A cysteine perched just ahead of a helix is the landmark of this site on the target, a thioredoxin-like fold domain-containing protein. Lysines follow it, and nearby loops and another helix present threonines, methionines, a proline, a glutamine and an aspartate. The binder was a nanobody of 121 residues. All structures and binding effects described here were computed, and none was measured.

Target sequence: MKKIEVLGTGCKKCTVTAEQITTIAKELGTDVEVTKVTDPQIIMQYQVMSTPAVAVNGKLAHSGGIPDRKKIEAILKA

Starting nanobody: QVQLQESGGGLVQAGGSLRLSCAASGRGFSILYMGWYRQAPGKERELVATITDDGRIIYADSVRGRFTIARDNAKNTVYLQMNSLNPEDTAVYYCNAFIHDGDDGGDEAYWGQGTQVTVSS

This is the structural model for those sequences.
């Protein structure tokens, strides 16, 4: 099971990102736990430049906005 | 956009004190987090202290009890009071801010240019 953290403070784009990852993981049969992380002190420990960002098993995998489907598939394969 | 203006660095003898300031300028945004990182020659950048808009603070273990971070939200300014300085505190100190620009924007990190702190023995 992959632990996916969607990083960003209370933003609509962060919610969309979490929903899209959940949906695509279901389509691909990938077992994931998706959590939204909104605490800026936690977010900045990943040294994120911009949100939404995505971490996989505690390591930053994406930043700079809502990832497209190809990026989400890559995140799920990592 | 947002600019961070650092000040207060310099040369100080061991045991001395310095106060760093970092002011954020711009309009139409909320500063969620401000803080200080430092980088000594040949070392990786490390967290020193951070403070959120609601007052939550983290210190690196190496500075706990000697450094104090404070924030003036009306001036969008963060301060770092550095007491009991030793030569191992010598580094470039970088101001950092994490900023939210509305519901449709998102969050962005900004960094200052750095200010040198040198502690002589």
């Amino acid at each position: 099971m992959k632990k996916i953290e969607v990083l960003g403070t209370g933003c609509k784009k962060c919610t969309v990102t979490a929903e899209q990852i959940t949906t695509i993981a279901k389509e691909l049969g990938t077992d994931v736990e998706v959590t939204k992380v909104t605490d800026p002190q936690i977010i900045m420990q990943y040294q994120v430049m911009s949100t939404p960002a995505v971490a996989v098993n505690g390591k930053l995998a994406h930043s700079g906005g809502i990832p497209d489907r190809k990026k989400i598939e890559a995140i799920l394969k990592a | 956009q947002v600019q961070l203006q650092e000040s207060g660095g310099g040369l100080v003898q061991a045991g001395g004190s310095l106060r760093l300031s970092c002011a954020a300028s711009g309009r139409g945004f909320s500063i969620l987090y401000m803080g200080w990182y430092r980088q000594a020659p040949g070392k990786e950048r490390e967290l020193v202290a951070t403070i959120t808009d609601d007052g939550r603070i983290i210190y690196a273990d190496s500075v706990r009890g000697r450094f104090t971070i404070a924030r003036d939200n009306a001036k969008n300014t963060v301060y770092l009071q550095m007491n009991s300085l030793n030569p191992e505190d010598t580094a470039v100190y970088y101001c950092n801010a994490f900023i939210h620009d509305g519901d449709d924007g998102g969050d962005e990190a900004y960094w200052g240019q750095g200010t040198q702190v040198t502690v002589s023995s």

Residues are numbered sequentially along each chain, without an antibody numbering scheme, and belong to the nanobody unless marked as the target's. At the outset, the binding loops CDR1 and CDR2 gathered around target Pro40 and Gln41, while CDR3 reached target Thr9, Lys13 and the stretch from Met49 to Thr51. Each mutant was built on, and compared with, the best design so far, called the working design.

## Mutant 1: Leu32Ile

Leu32Ile, in CDR1, left predicted binding essentially unchanged. Isoleucine packed against target Thr9 and Pro40 just as leucine had, suggesting that either shape suited this patch. The starting design was retained.

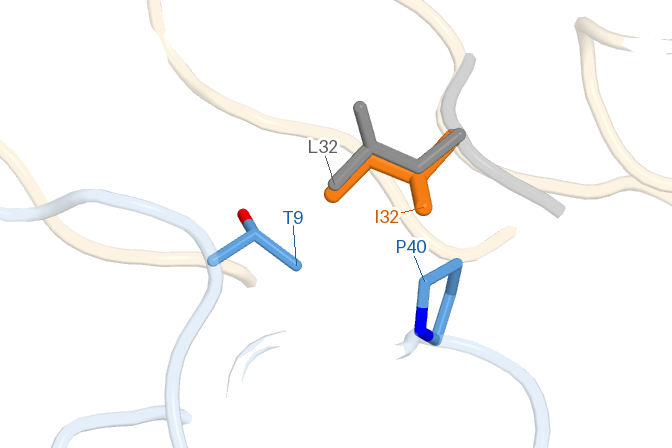
Leu32Ile beside target Thr9 and Pro40, with the old side chain gray, the new one orange and target residues blue. Here and below, any dashes link polar atoms that lie close in one sampled model; the description keeps to bonds found in a majority of the models.

## Mutant 2: Thr52Ile

Thr52Ile, in CDR2, was favored by the calculation. Threonine had rested on target Gln41 alone, whereas isoleucine also reached Pro40. Covering the nonpolar proline ring probably accounted for the gain, which came despite Thr50 and the Arg56 backbone losing hydrogen bonds to target Gln41. This became the working design.

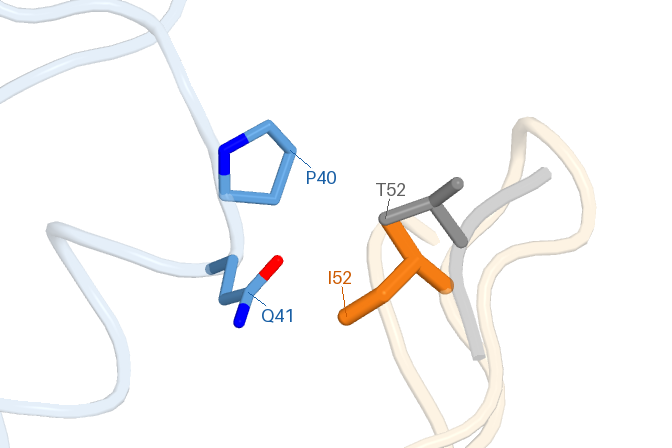
Thr52Ile with target Pro40 and Gln41.

## Mutant 3: Asp107Phe

With Asp107Phe, in CDR3, the nanobody was expected to be a weaker binder. Aspartate had hydrogen-bonded to target Thr9 and Thr51. Phenylalanine preserved the main-chain bonds to target Thr51 and still packed on Thr9, but its ring could not accept bonds from the threonine hydroxyls, a likely reason for the decline. Asp107 stayed.

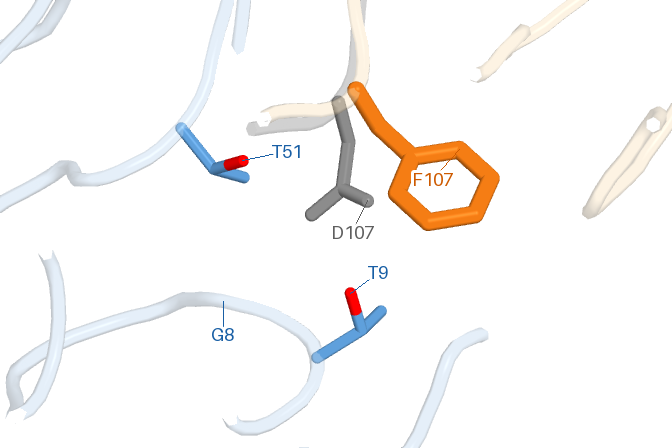
Asp107Phe among target Gly8, Thr9 and Thr51.

## Mutant 4: Tyr33Phe, Thr50Trp, His100Val

Combining Tyr33Phe, Thr50Trp and His100Val made binding far less likely, by the model. Tyr33 had packed on target Pro40 and Met44, Thr50 had packed on Met44, and His100 had grazed Thr9. The mutant could not be placed reliably and was dropped. Tryptophan may have crowded the interface, but no mutation could be singled out.

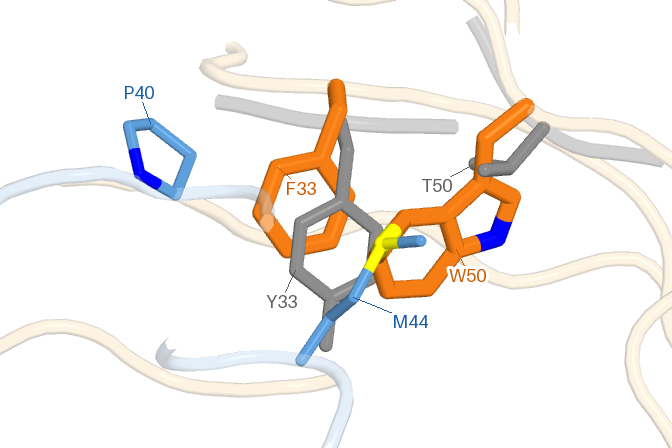
Tyr33Phe and Thr50Trp near target Pro40 and Met44.

## Mutant 5: Arg56Asp, Gly105Leu

The pair Arg56Asp and Gly105Leu was strongly disfavored by the calculation. In CDR2, Asp56 still hydrogen-bonded to target Gln41, but arginine's salt bridge with target Asp39 was gone, and like charges may have repelled. In CDR3, Gly105 had brushed target Cys11, while leucine found no stable contact. Neither mutation was kept.

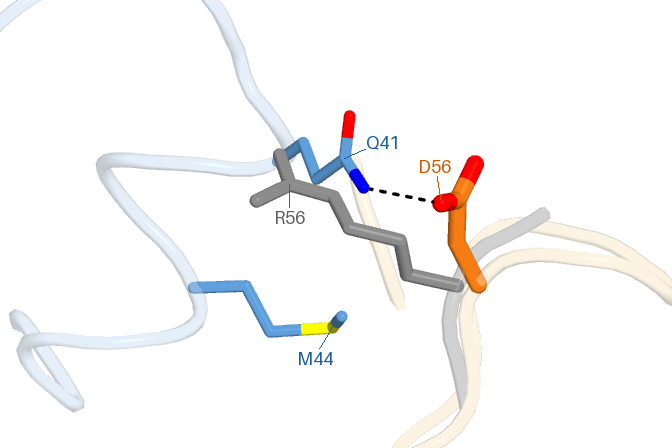
Arg56Asp with target Gln41 and Met44, the old binder superposed on the new pose.

## Mutant 6: Ile52Asn, Phe98Tyr, Asp107His

Ile52Asn, Phe98Tyr and Asp107His together gave what was expected to be a much weaker binder. They added polarity where Ile52 covered target Pro40 and where Phe98 met target Ile43, Val48 and Thr51, and removed the carboxylate bonded to the target threonines. No trustworthy pose emerged to separate these effects, and the mutant was discarded.

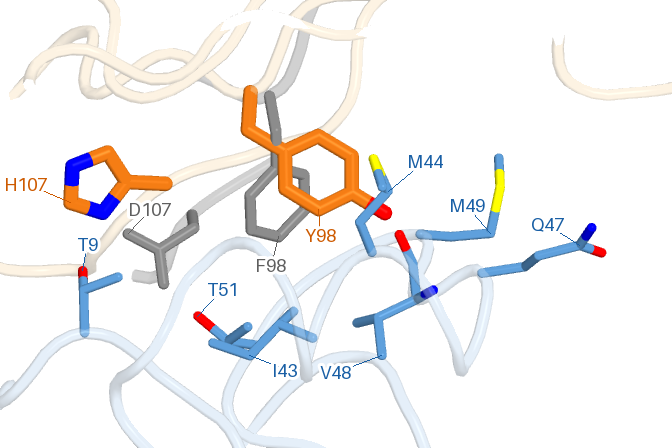
Asp107His and Phe98Tyr, overlaid on the earlier pose, near target Thr9, Ile43, Val48 and Thr51.

## Mutant 7: Tyr33Pro, Arg56Tyr, Gly105Tyr

A mutant carrying Tyr33Pro, Arg56Tyr and Gly105Tyr was much less likely to bind, by the model. It gave up the ring on target Met44, the positive charge facing target Asp39 and a flexible glycine near target Cys11. Its placement was too uncertain to show which mattered, and the working design stood.

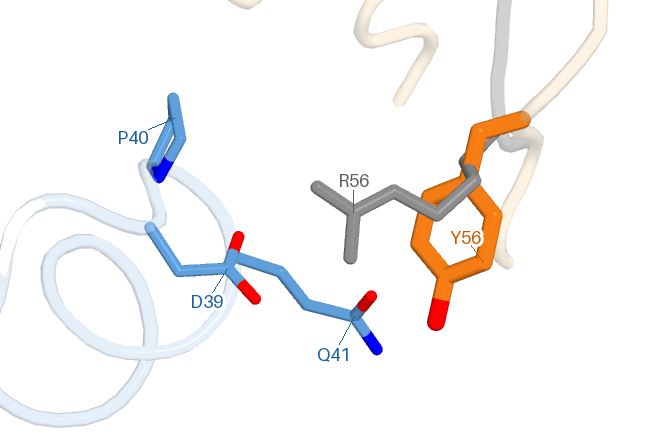
Arg56Tyr, overlaid on the earlier pose, beside target Asp39, Pro40 and Gln41.

## Mutant 8: Leu32Ile, Gly105Asp

Leu32Ile with Gly105Asp was expected to be a stronger binder. Ile32 preserved the packing on target Thr9 and Pro40. Asp105 went beyond glycine's glancing contact, packing on target Cys11 and hydrogen-bonding to the backbone of Lys12 and Lys13. Exposed amide groups at the start of a helix are natural partners for a carboxylate. Since Leu32Ile alone had been neutral earlier, Asp105 probably supplied the gain. Both were carried forward.

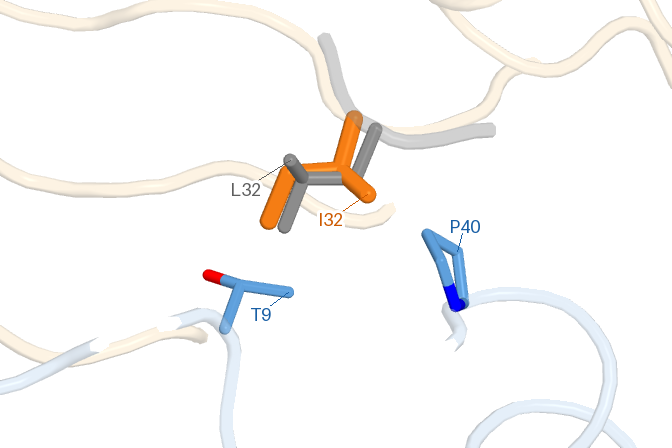
Leu32Ile against target Thr9 and Pro40.

## Mutant 9: Ala109Leu

The calculation strongly disfavored Ala109Leu, in CDR3. Alanine had packed on target Met49 and shared a backbone hydrogen bond with it. Leucine also reached target Met44, but the pose shifted, the backbone bond vanished and Ile32 left target Pro40. The added packing apparently did not repay that disruption, and alanine remained.

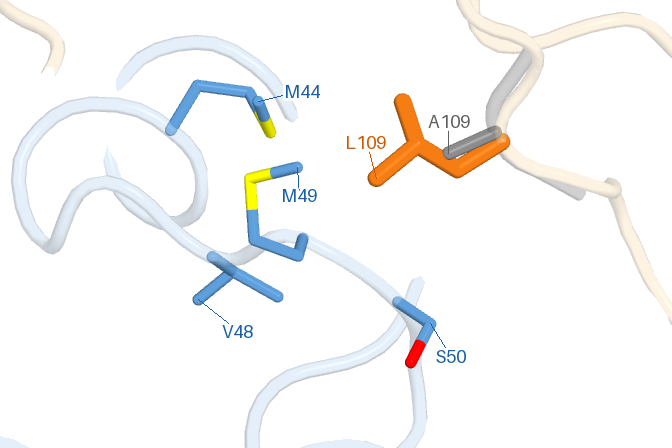
Ala109Leu near target Met44, Val48, Met49 and Ser50, the old binder superposed on the new pose.

## Mutant 10: Asp54Ser, Glu108Val, Ala109Leu

Asp54Ser, Glu108Val and Ala109Leu made the nanobody less likely to bind, by the model. Position 54 had no lasting target contact in either form, and position 108 only skimmed target Met49 and Ser50. Leu109 packed on target Met44 and Met49, this time keeping the backbone bond. Beyond Phe98 leaving target Val48, the contacts offered little explanation. The set was not adopted.

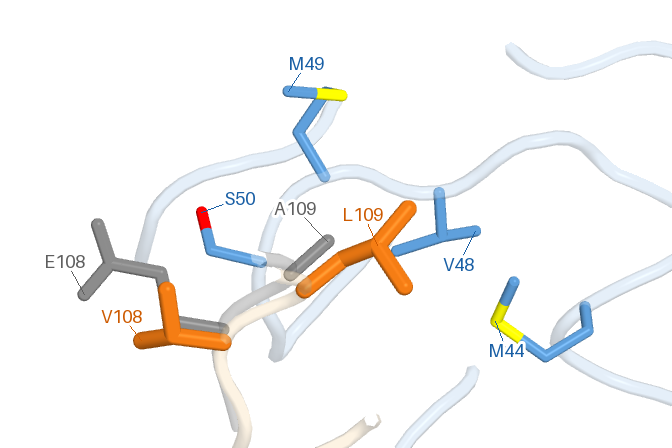
Ala109Leu and Glu108Val with target Met44, Val48, Met49 and Ser50.

## Mutant 11: Arg56Tyr

On its own, Arg56Tyr was expected to give a far weaker binder. Tyrosine packed on target Gln41 but replaced neither the hydrogen bond to it nor the salt bridge with target Asp39. Some CDR3 bonds to the target lysines disappeared too. This single mutation pointed to arginine as an anchor, and Arg56 was retained.

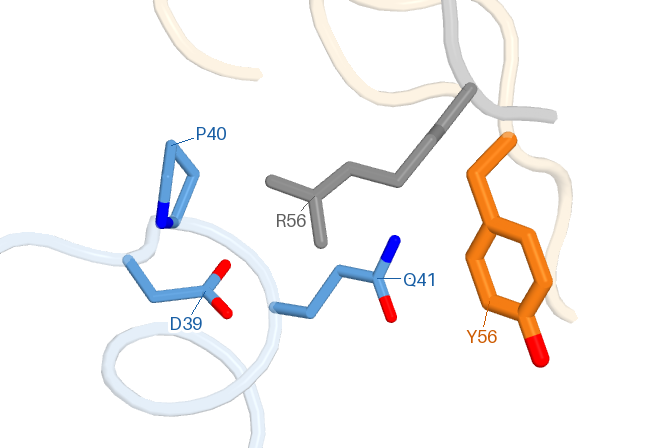
Arg56Tyr facing target Asp39, Pro40 and Gln41.

## Mutant 12: Arg56Lys, Ile58Ala

Arg56Lys paired with Ile58Ala was heavily disfavored by the calculation. Lysine, although positive, formed no salt bridge with target Asp39 and bonded to Gln41 only through the backbone. Ala58 scarcely reached target Gln41, where isoleucine had packed. Charge alone may not substitute for arginine's broad guanidinium group, though the lost packing could also have contributed. Both were rejected.

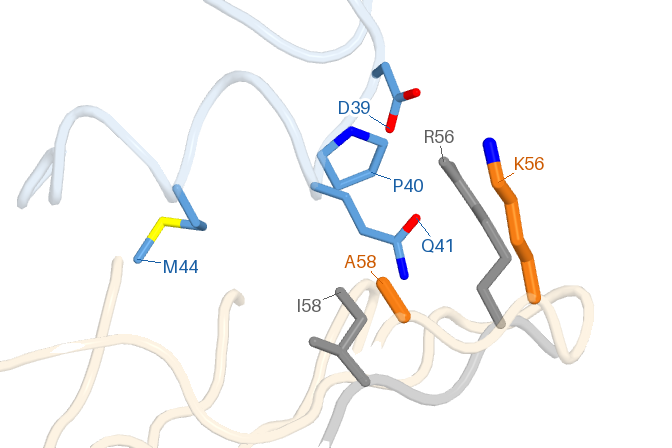
Arg56Lys and Ile58Ala near target Asp39, Pro40, Gln41 and Met44.

## Mutant 13: Asp105Trp, Ala109Phe

With Asp105Trp and Ala109Phe, binding became far less likely, by the model. Tryptophan leaned on target Lys13 but lost aspartate's packing on Cys11 and its bonds to the helix backbone. Phe109 kept alanine's contacts with target Met49, making position 105 the likelier cause. Asp104 gained a salt bridge with target Lys12, evidently too little to compensate, and the pair was set aside.

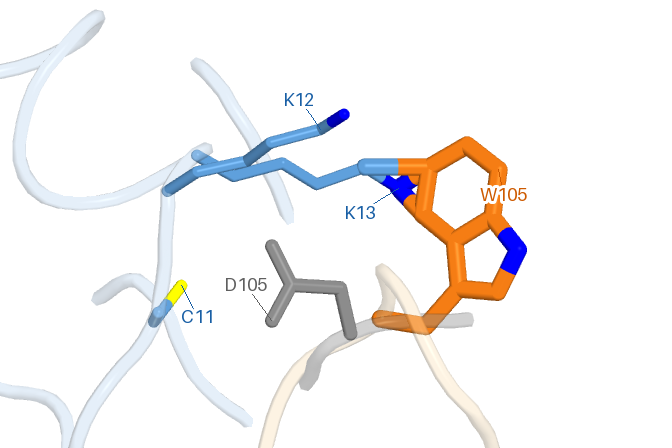
Asp105Trp beside target Cys11, Lys12 and Lys13.

## Mutant 14: Arg56Thr, Phe98Leu, Asp104Trp

The calculation disfavored the combination of Arg56Thr, Phe98Leu and Asp104Trp. Threonine lost the bonds to target Asp39 and Gln41, and leucine only grazed target Ile43 and Val48, where phenylalanine had packed. Trp104 preserved a backbone bond to target Lys13. Either shortened side chain could have been responsible, and the working design was unchanged.

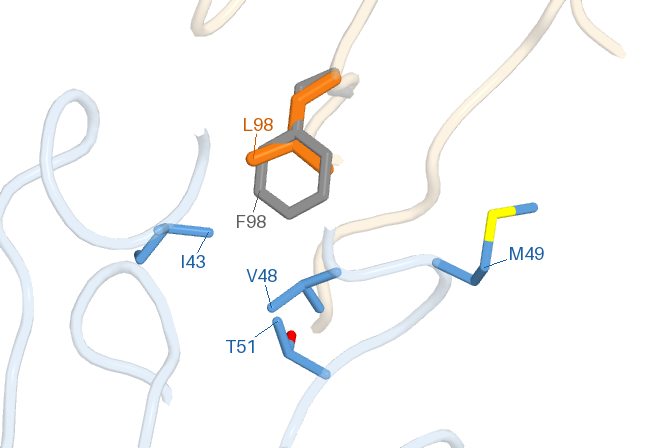
Phe98Leu with target Ile43, Val48, Met49 and Thr51.

## Mutant 15: His100Gln, Gly106Tyr

His100Gln and Gly106Tyr, both in CDR3, were neither favored nor disfavored by the calculation. Glutamine turned a faint contact with target Thr9 into a hydrogen bond, while tyrosine, like glycine, touched the target only lightly around Thr51. Asp104 and Asp105 lost bonds to target Lys13, perhaps cancelling any gain. Neither mutation was taken up.

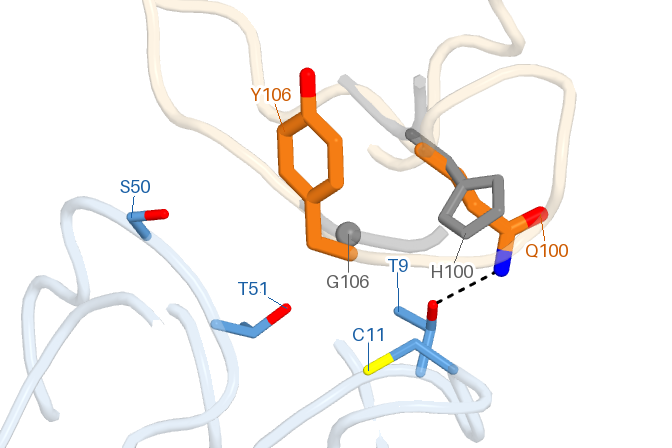
Gly106Tyr and His100Gln near target Thr9, Cys11, Ser50 and Thr51.

## Mutant 16: Ile32Met, Asp107Tyr, Ala109Leu

The mutant with Ile32Met, Asp107Tyr and Ala109Leu was expected to be a weaker binder. Met32 and Leu109 reproduced their predecessors' contacts. Tyr107, like phenylalanine before it, kept the main-chain bonds to target Thr51 but lost the side-chain bonds to the threonines. That shared loss implicated the missing carboxylate without isolating it. The mutant went no further.

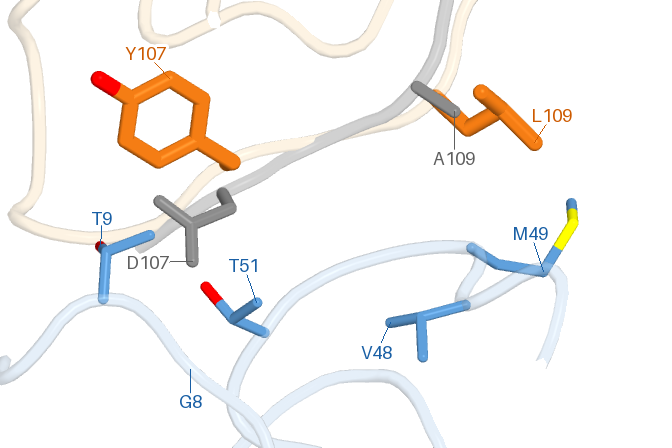
Asp107Tyr and Ala109Leu with target Gly8, Thr9, Val48, Met49 and Thr51.

## Mutant 17: Ile52Leu, Ala109Leu

Ile52Leu together with Ala109Leu was strongly disfavored by the calculation. Leu52 still covered target Pro40 and Gln41. Leu109 reached target Met44 but lost the backbone bond to Met49, as it had alone, and Asp105 lost its bonds to the target helix. A displaced CDR3 seemed the likelier explanation, and neither mutation was kept.

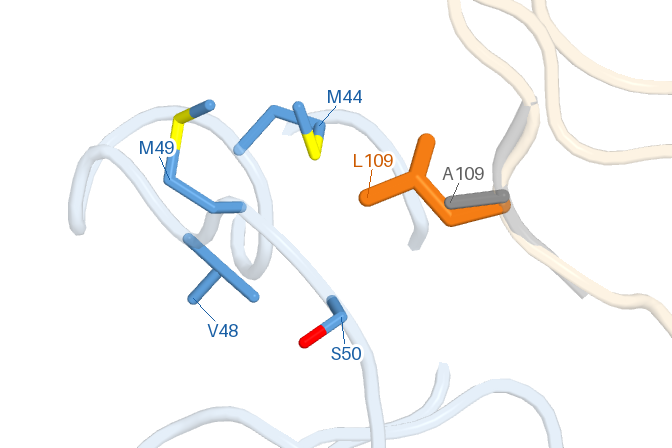
Ala109Leu near target Met44, Val48, Met49 and Ser50, with the old binder laid onto the new pose.

## Mutant 18: Gly106Ser, Glu108Val, Ala109Leu

Gly106Ser, Glu108Val and Ala109Leu made the nanobody more likely to bind, by the model. Ser106 and Val108 remained at the fringe, near target Thr51 and Met49 respectively. Leu109 kept both the packing and the backbone bond with target Met49, while Phe98 left target Val48. These contacts did not explain the gain. Mutant 10 differed only at positions 54 and 106, so serine may have helped the loop accommodate leucine, or keeping Asp54 may have mattered. All three mutations entered the working design.

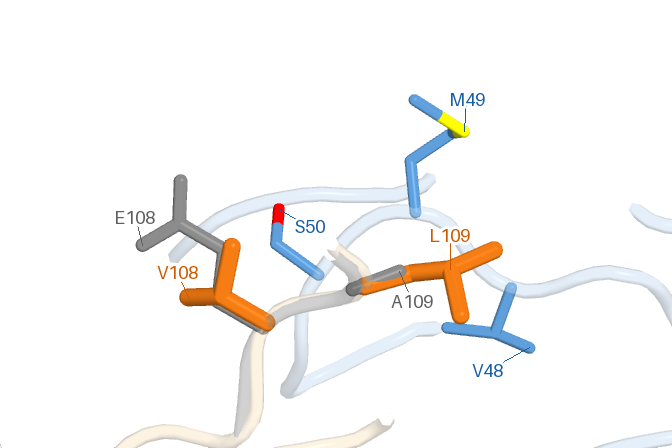
Ala109Leu and Glu108Val alongside target Val48, Met49 and Ser50.

## Mutant 19: Thr50His, Ser106Asn, Leu109Ile

Thr50His, Ser106Asn and Leu109Ile yielded what was expected to be a much weaker binder. Position 50 moved its packing from target Met44 to Gln41, and Asn106 remained peripheral. Ile109 kept the target Met49 contacts and added Met44 and Val48. However, Ile52 left target Pro40 and Asp104 lost a salt bridge with target Lys13, which may have outweighed the extra packing. The mutant was discarded.

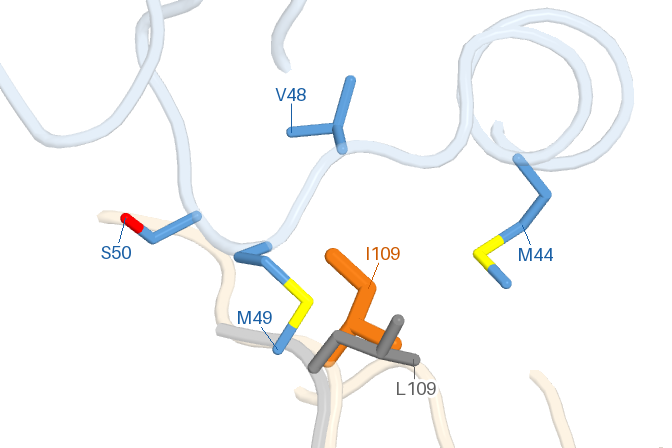
Leu109Ile among target Met44, Val48, Met49 and Ser50.

## What the predictions favored

Mutant 18 was the best design overall, carrying Leu32Ile, Thr52Ile, Gly105Asp, Gly106Ser, Glu108Val and Ala109Leu. Its interface was modelled with confidence, and it was expected to be a far stronger binder than the starting nanobody.

Final nanobody: QVQLQESGGGLVQAGGSLRLSCAASGRGFSIIYMGWYRQAPGKERELVATIIDDGRIIYADSVRGRFTIARDNAKNTVYLQMNSLNPEDTAVYYCNAFIHDGDDDSDVLYWGQGTQVTVSS

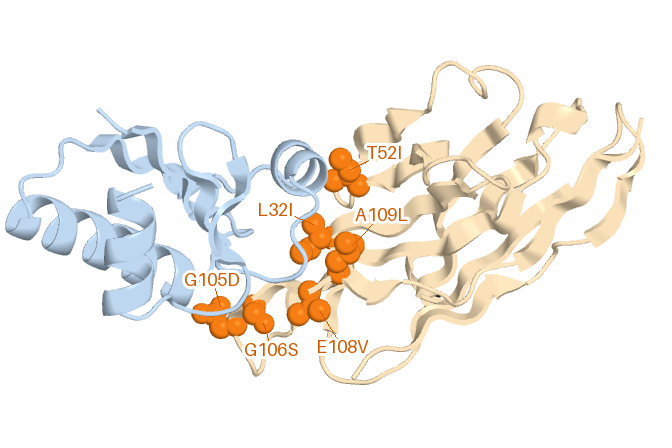
The final complex, with the target pale blue, the binder pale orange and side chains that differ from the start as orange spheres.

The predictions favored precise polar anchors around a nonpolar center. Arg56 paired with target Asp39 and Gln41, Asp107 bonded to target Thr9 and Thr51, and Asp105 met the backbone of target Lys12 and Lys13, with Asp104 beside Lys13. Between them, Ile32 and Ile52 covered target Pro40, Ile58 lay on Gln41, Tyr33 and Thr50 met Met44, and Phe98 rested on Ile43.

Position 109 did best with its backbone bond to target Met49 intact, and leucine there was favored only alongside Ser106 and Val108. By the model, the changes to avoid were replacing Arg56, exchanging Asp105 or Asp107 for aromatic rings, and adding bulk that gained packing at the cost of these anchors.